# Editing a nanobody against a Brevundimonas HPt domain-containing protein

Target, the HPt domain-containing protein of Brevundimonas sp. Root1279: MEAFRARFRERCAVDLVALESLWRDGVRSGDDLRVLAHGLAGSGGTFGFPAVSKAAALVDDALTDGRQPSDADMIALLSVLRETIS

Starting nanobody (VHH): QVQLVESGGGLVQAGGSLRLSCAASGSISSIYVMGWYRQAPGKERELVAAISSRGGTTYYADSVKGRFTISRDNAKNTVYLQMNSLKPEDTAVYYCAAGNIKPEFLYWGQGTQVTVSS

Backbone model:
């Protein structure tokens, strides 16, 4: 249980660094963003971080539908990730 | 193809400092994150620090926060880990890693030993 949560938090840290880099570079859609969001949406709840799954799912749903995620949804995902790894 | 070459490991007394370097070469344009992991004997490998490819965003594990600093020299494609106030519990093999997004997994260096004597 602790080991799974620790490994998930490490994944969140790496994904946050990647997502912030994409965000800073102006990337607002595309496969790189979708893959990160999809993975977090699918696994956050399993490891006891449902807020991560919920925020990531909004971004993933938009990208899967071929839409750009809203800035608010992206900012919320980044914020939840920062809370999770702190 | 990304190659990572680590340097700077060694033996140091508790309270001392070391600086690790990791030079990246090859197809580096697709790398979004670089970082350092460590693995002590009998323990699982753990993330120590990470930095974005452009150098603007960093992460530190709680156990090293305030003592270790990750930085990047974009001109040299080199990431550094400055390790200050070293403790015996920092003893481990330190691995440089570079992260990409699926289907490409993290690339890993060969590791460099850091030993902190009490």

The site is a largely helical surface mixing hydrophobic and charged side chains. In the binder's CDR1, Y32 meets target A18, L22 and D32, while V33 covers target V14 and V17. CDR2 reaches target A13, V17, E20 and I85, CDR3 meets target D32, V35 and L36, and framework L47 contacts target E10.

All structures and binding effects here are predictions, and none is measured. Numbering is sequential along each chain, rather than by an antibody scheme. Edits are always in the binder, and each mutant is compared with its parent, the best design so far.

## 1. Y32W+R54Y+G56L+I101L

Y32 hydrogen-bonds to target D32, and I101 rests against target D32, V35 and L36. In CDR2, R54 grazes target S21 and D25, and G56 target R24. With these edits, the predicted interaction is severely undermined. No reliable bound arrangement emerges, and no single edit can be blamed.

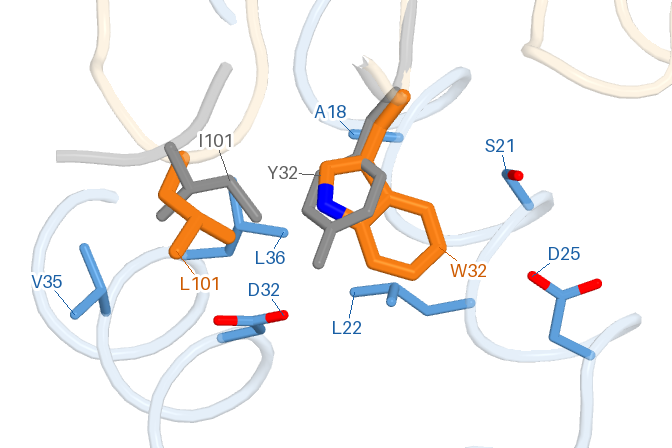
I101L and Y32W near target A18, L22, D32, V35 and L36, with old side chains gray, new ones orange and target residues blue. Dashes in these pictures mark polar contacts in a single prediction; the text follows the consensus of the predictions, so the two can differ.

## 2. I51V+S52K+G56Q+Y59D

In CDR2, I51, S52 and G56 lightly brush the target around V17, S21 and R24, while Y59 lies against target A13 and I85. Predicted binding deteriorates sharply. The mutant cannot be placed reliably, perhaps because new charges face hydrophobic surface.

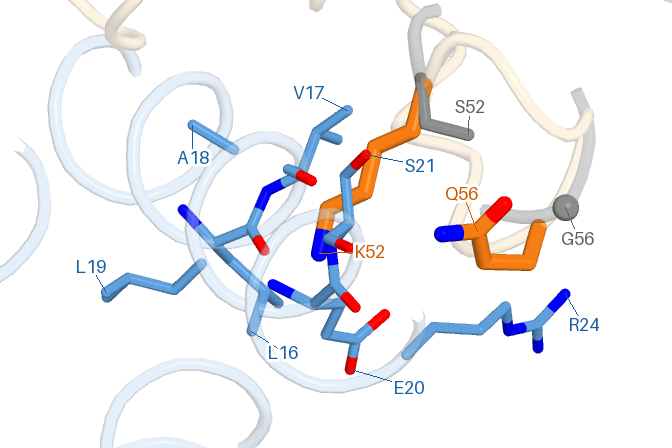
S52K and G56Q, overlaid on the parent's pose, near target V17, S21 and R24.

## 3. Y32D+V33P+S52R+Y59N

Y32, V33 and Y59 cover hydrophobic target residues including V14, L22 and I85, and S52 skims target V17 and S21. I'd call this set a heavy loser for predicted binding. Its placement is uncertain; losing two aromatic rings and putting an acid near target D32 could both contribute.

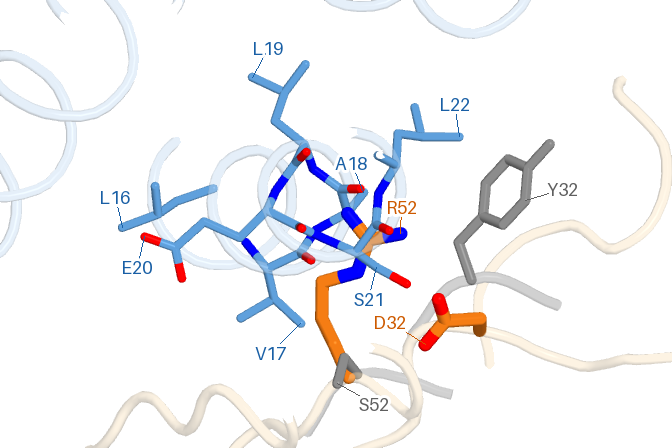
Y32D and S52R, overlaid on the parent's pose, near target V17, A18, S21 and L22.

## 4. S52N

S52 makes only glancing contact with target V17 and S21. The mutant is classed as strongly affinity-reducing in prediction. No dependable complex results, suggesting that this spot has little room for a longer amide side chain.

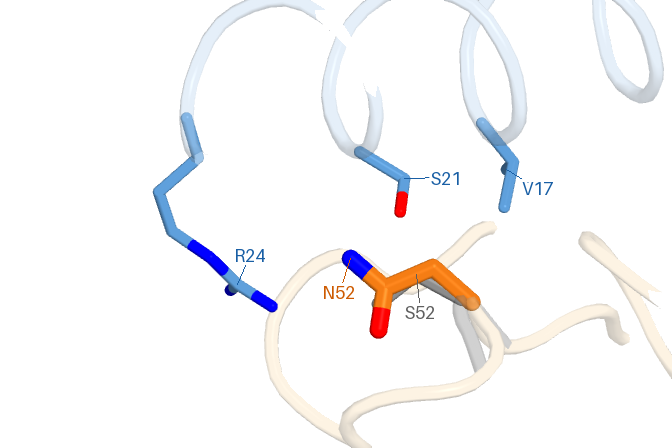
S52N beside target V17, S21 and R24.

## 5. I51L+I101M

I51 grazes target V17, and I101 contacts target D32, V35 and L36. The edited binder is expected to bind about the same, so the parent stays. L51 still grazes V17, M101 keeps only D32, and binder P103 gains target R11, which may offset the loss.

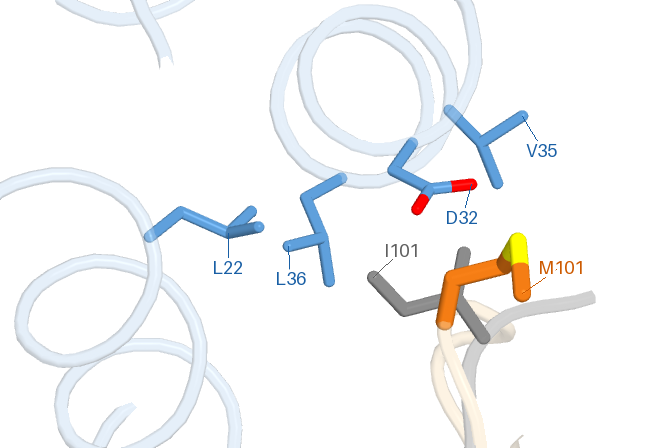
I101M near target L22, D32, V35 and L36.

## 6. Y59D

The Y59 ring lies against target A13 and I85. The predicted call is far worse. The binder has no trustworthy placement, plausibly because a short, charged side chain cannot cover this hydrophobic patch.

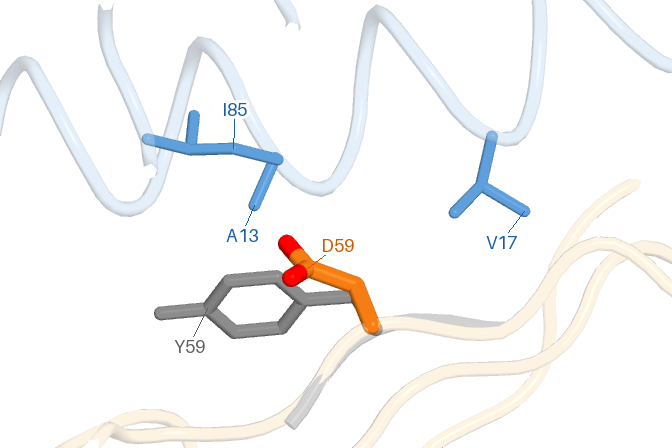
Y59D, overlaid on the parent's pose, near target A13, V17 and I85.

## 7. I51L+I101S

I51 again starts at the edge of target V17, and I101 against target D32, V35 and L36. Due to this pair, the modelled interaction is undermined. L51 still skims V17, and S101 retains only L36. Mutant 5 also carries I51L, so the small, polar serine is the likely cause.

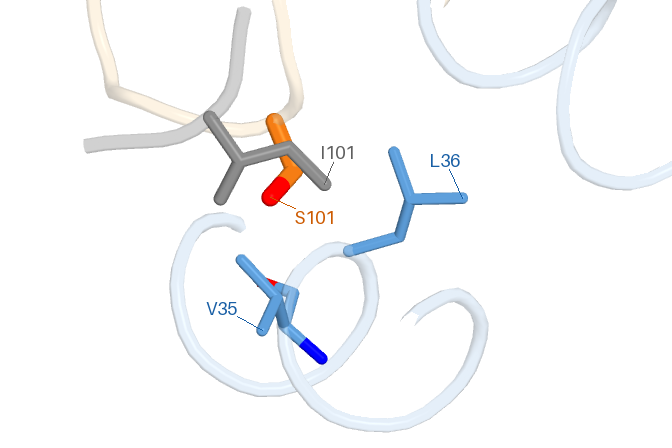
I101S near target V35 and L36, with the parent overlaid on the new pose.

## 8. G55N

G55, in CDR2, has no lasting target contact. Predicted binding improves greatly, and this mutant becomes the parent. N55 sits against target S21, hydrogen-bonding to its backbone and to target D25. Binder R54 gains target S21 and L22, while binder T57 trades contact with target V17 for a hydrogen bond to target R24. The amide probably anchors the loop to this polar patch.

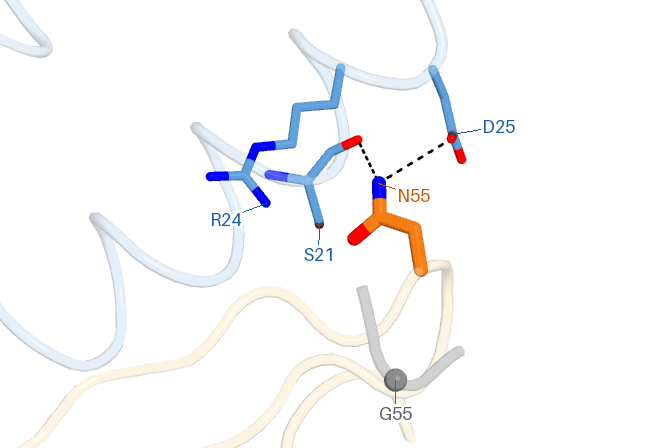
G55N near target S21, R24 and D25, with the previous parent overlaid on the new pose.

## 9. N55W+T57L

N55 bonds to target S21 and D25, while T57 contacts target E20 and S21 and bonds to R24. I'd call this pair a major loss for predicted binding. Both new residues touch the target, and W55 still bonds to D25. However, the S21 and R24 hydrogen bonds vanish, and binder R54 loses target S21 and L22. Bulk seems a poor substitute for these polar links.

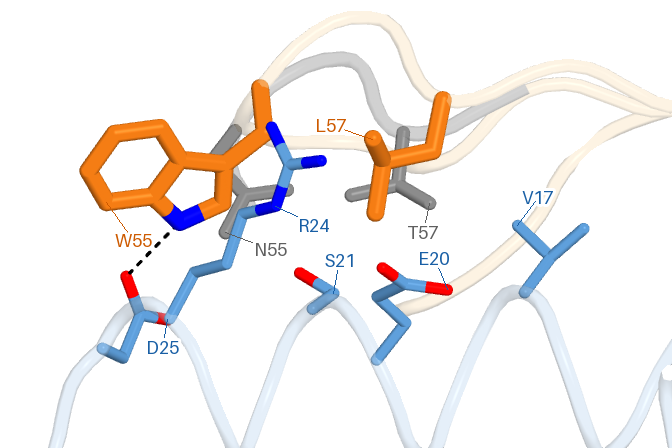
N55W and T57L near target E20, S21, R24 and D25.

## 10. T58A+K102S+E104Y+F105T

T58 in CDR2 brushes target V17. In CDR3, K102 and E104 have no stable target contact, and F105 touches target V14. The predicted classification is affinity-enhancing, and all four edits carry forward.

Y104 spreads across target R11, D15, V35, L36 and G39, hydrogen-bonding to D15. The T105 backbone bonds to target R11, while A58 and S102 make no lasting contact. Binder Y37 replaces L47 at target E10. Tyrosine plausibly suits this mixed surface better than a glutamate near acidic D15, but its contribution is not isolated.

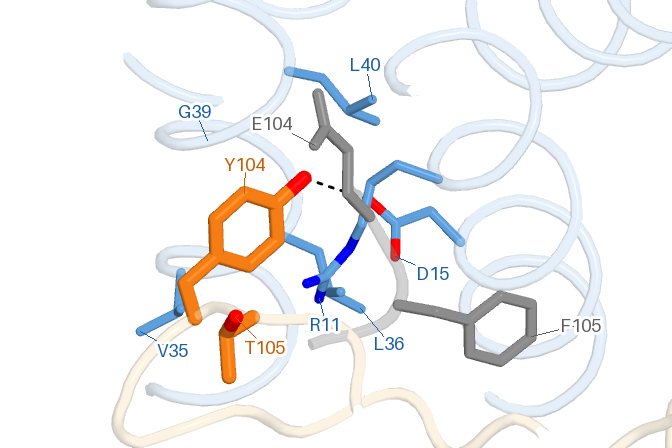
E104Y and F105T near target R11, D15, V35, L36 and G39, with the previous parent overlaid on the new pose.

## 11. I51W

I51 only skims target V17. The edit makes the binder bind worse in prediction. W51 finds no steady partner. Despite gains elsewhere, including a salt bridge to target D32, binder R54 loses its bridge to target D25, and both R54 and N55 lose packing against target S21. The large ring may displace CDR2.

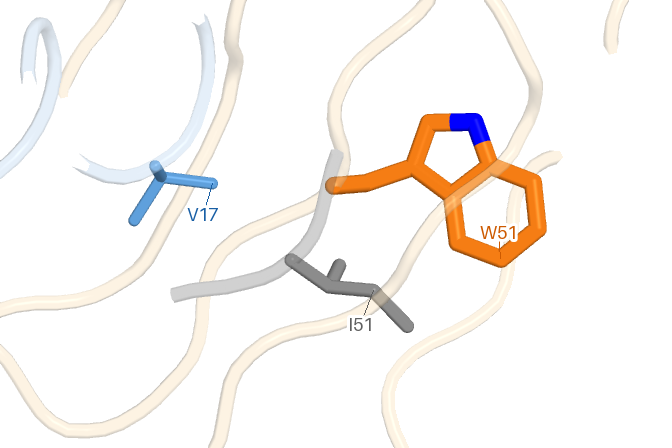
I51W near target V17.

## 12. V33F+T57Y+Y104L+T105L

V33 covers target V14, V17 and A18, and T57 meets target E20 and S21. Y104 spans the patch around target D15, and T105 bonds to target R11. The computed call is much worse. F33 keeps only V14, Y57 meets target E20 and R24, L104 keeps only R11, and L105 disengages. Losing the tyrosine's reach and hydrogen bond is a plausible cause among several.

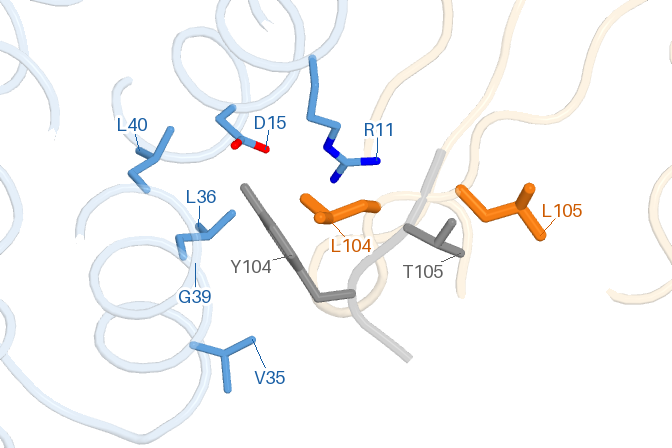
Y104L and T105L near target R11, D15, V35, L36 and G39.

## 13. A50G+I101Y

A50 in CDR2 grazes target V17, and I101 now contacts target V35 and L36. Due to these edits, the predicted interaction is reinforced, and both enter the parent. G50 still grazes V17, while Y101 adds target D32. Binder R45 gains target E10 and binder Y59 gains V17, though binder R54 loses target S21. The ring may give broader coverage and glycine may make room, but their effects cannot be separated.

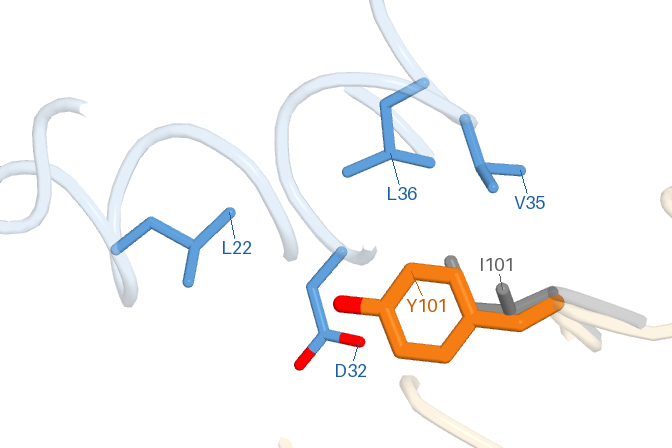
I101Y near target L22, D32, V35 and L36.

## 14. G50V+S52A

G50 lightly touches target V17, and S52 now hydrogen-bonds to target S21. Modelled binding deteriorates. V50 contacts target V14 and V17, but A52 loses the hydrogen bond. Binder V33 loses V17, and binder L47 replaces Y37 at target E10. Crowding, the missing hydroxyl or both could be responsible.

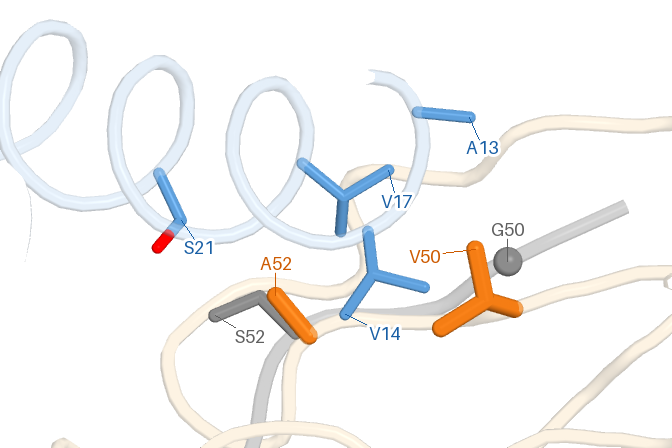
G50V and S52A near target A13, V14, V17 and S21.

## 15. V33A

V33 sits against target V14, V17 and A18. I'd call V33A roughly neutral for predicted binding, and the parent stays. A33 keeps only V17, and hydrogen bonds to target R11 and S21 are lost elsewhere. The contacts do not explain this tolerance.

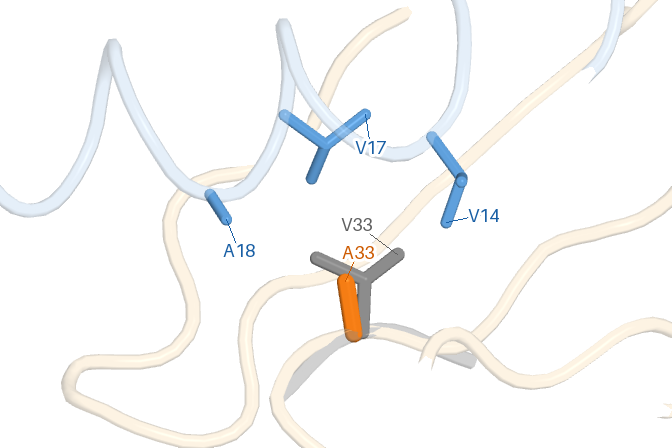
V33A beside target V14, V17 and A18.

## 16. R54W

R54 lies against target L22 and forms a salt bridge with target D25. The mutant is classed as affinity-reducing in prediction. W54 reaches target A18, L22, D32 and L36, hydrogen-bonding to D32. Yet the salt bridge goes, binder T57 loses target E20 and R24, and binder Y59 loses target I85. The ring apparently gains its contacts at the expense of other CDR2 residues.

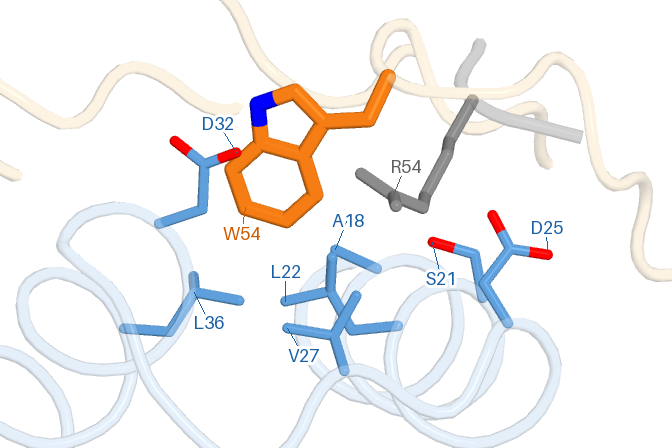
R54W near target A18, L22, D25, D32 and L36.

## The resulting design

Mutant 13 is the best overall, with far better predicted binding than the start. It carries A50G+G55N+T58A+I101Y+K102S+E104Y+F105T.

Final sequence: QVQLVESGGGLVQAGGSLRLSCAASGSISSIYVMGWYRQAPGKERELVAGISSRNGTAYYADSVKGRFTISRDNAKNTVYLQMNSLKPEDTAVYYCAAGNYSPYTLYWGQGTQVTVSS

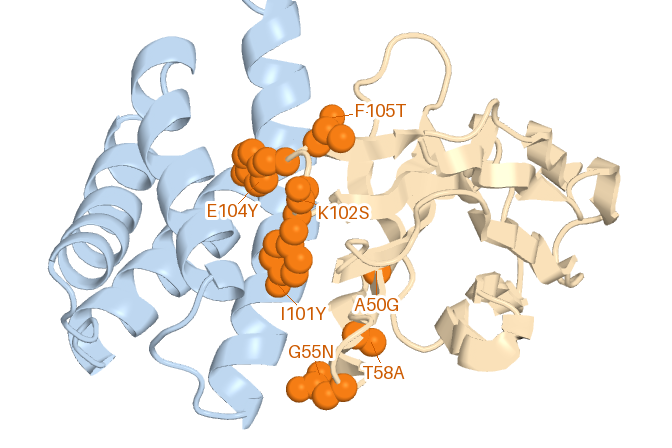
The whole final complex, with the target pale blue, the binder pale orange and side chains that differ from the start as orange spheres.

## What this target wants from a binder

The predictions favor a polar CDR2 against target S21, R24 and D25. Binder N55 has the clearest support, alongside a small serine at 52 and a salt-bridging arginine at 54. Binder T57 adds a hydrogen bond, and aromatic Y59 covers target V17 and I85.

In CDR3, they favor tyrosines at 101 and 104, which cover target V35 and L36 between them and reach target D32 and D15, although both arrive with other edits. CDR1 Y32 and V33 cover the area around target A18, with alanine tolerated at 33. Framework Y37, R45 and W108 gather around target E10.

The predictions argue against tryptophan at binder 51 or 54, asparagine at 52, aspartate at 59 and probably serine at 101. Combinations that put bulky hydrophobic residues at 55 and 57, or valine at 50 with alanine at 52, also fare poorly. Added contact seems to help only when CDR2 keeps its polar links to the target.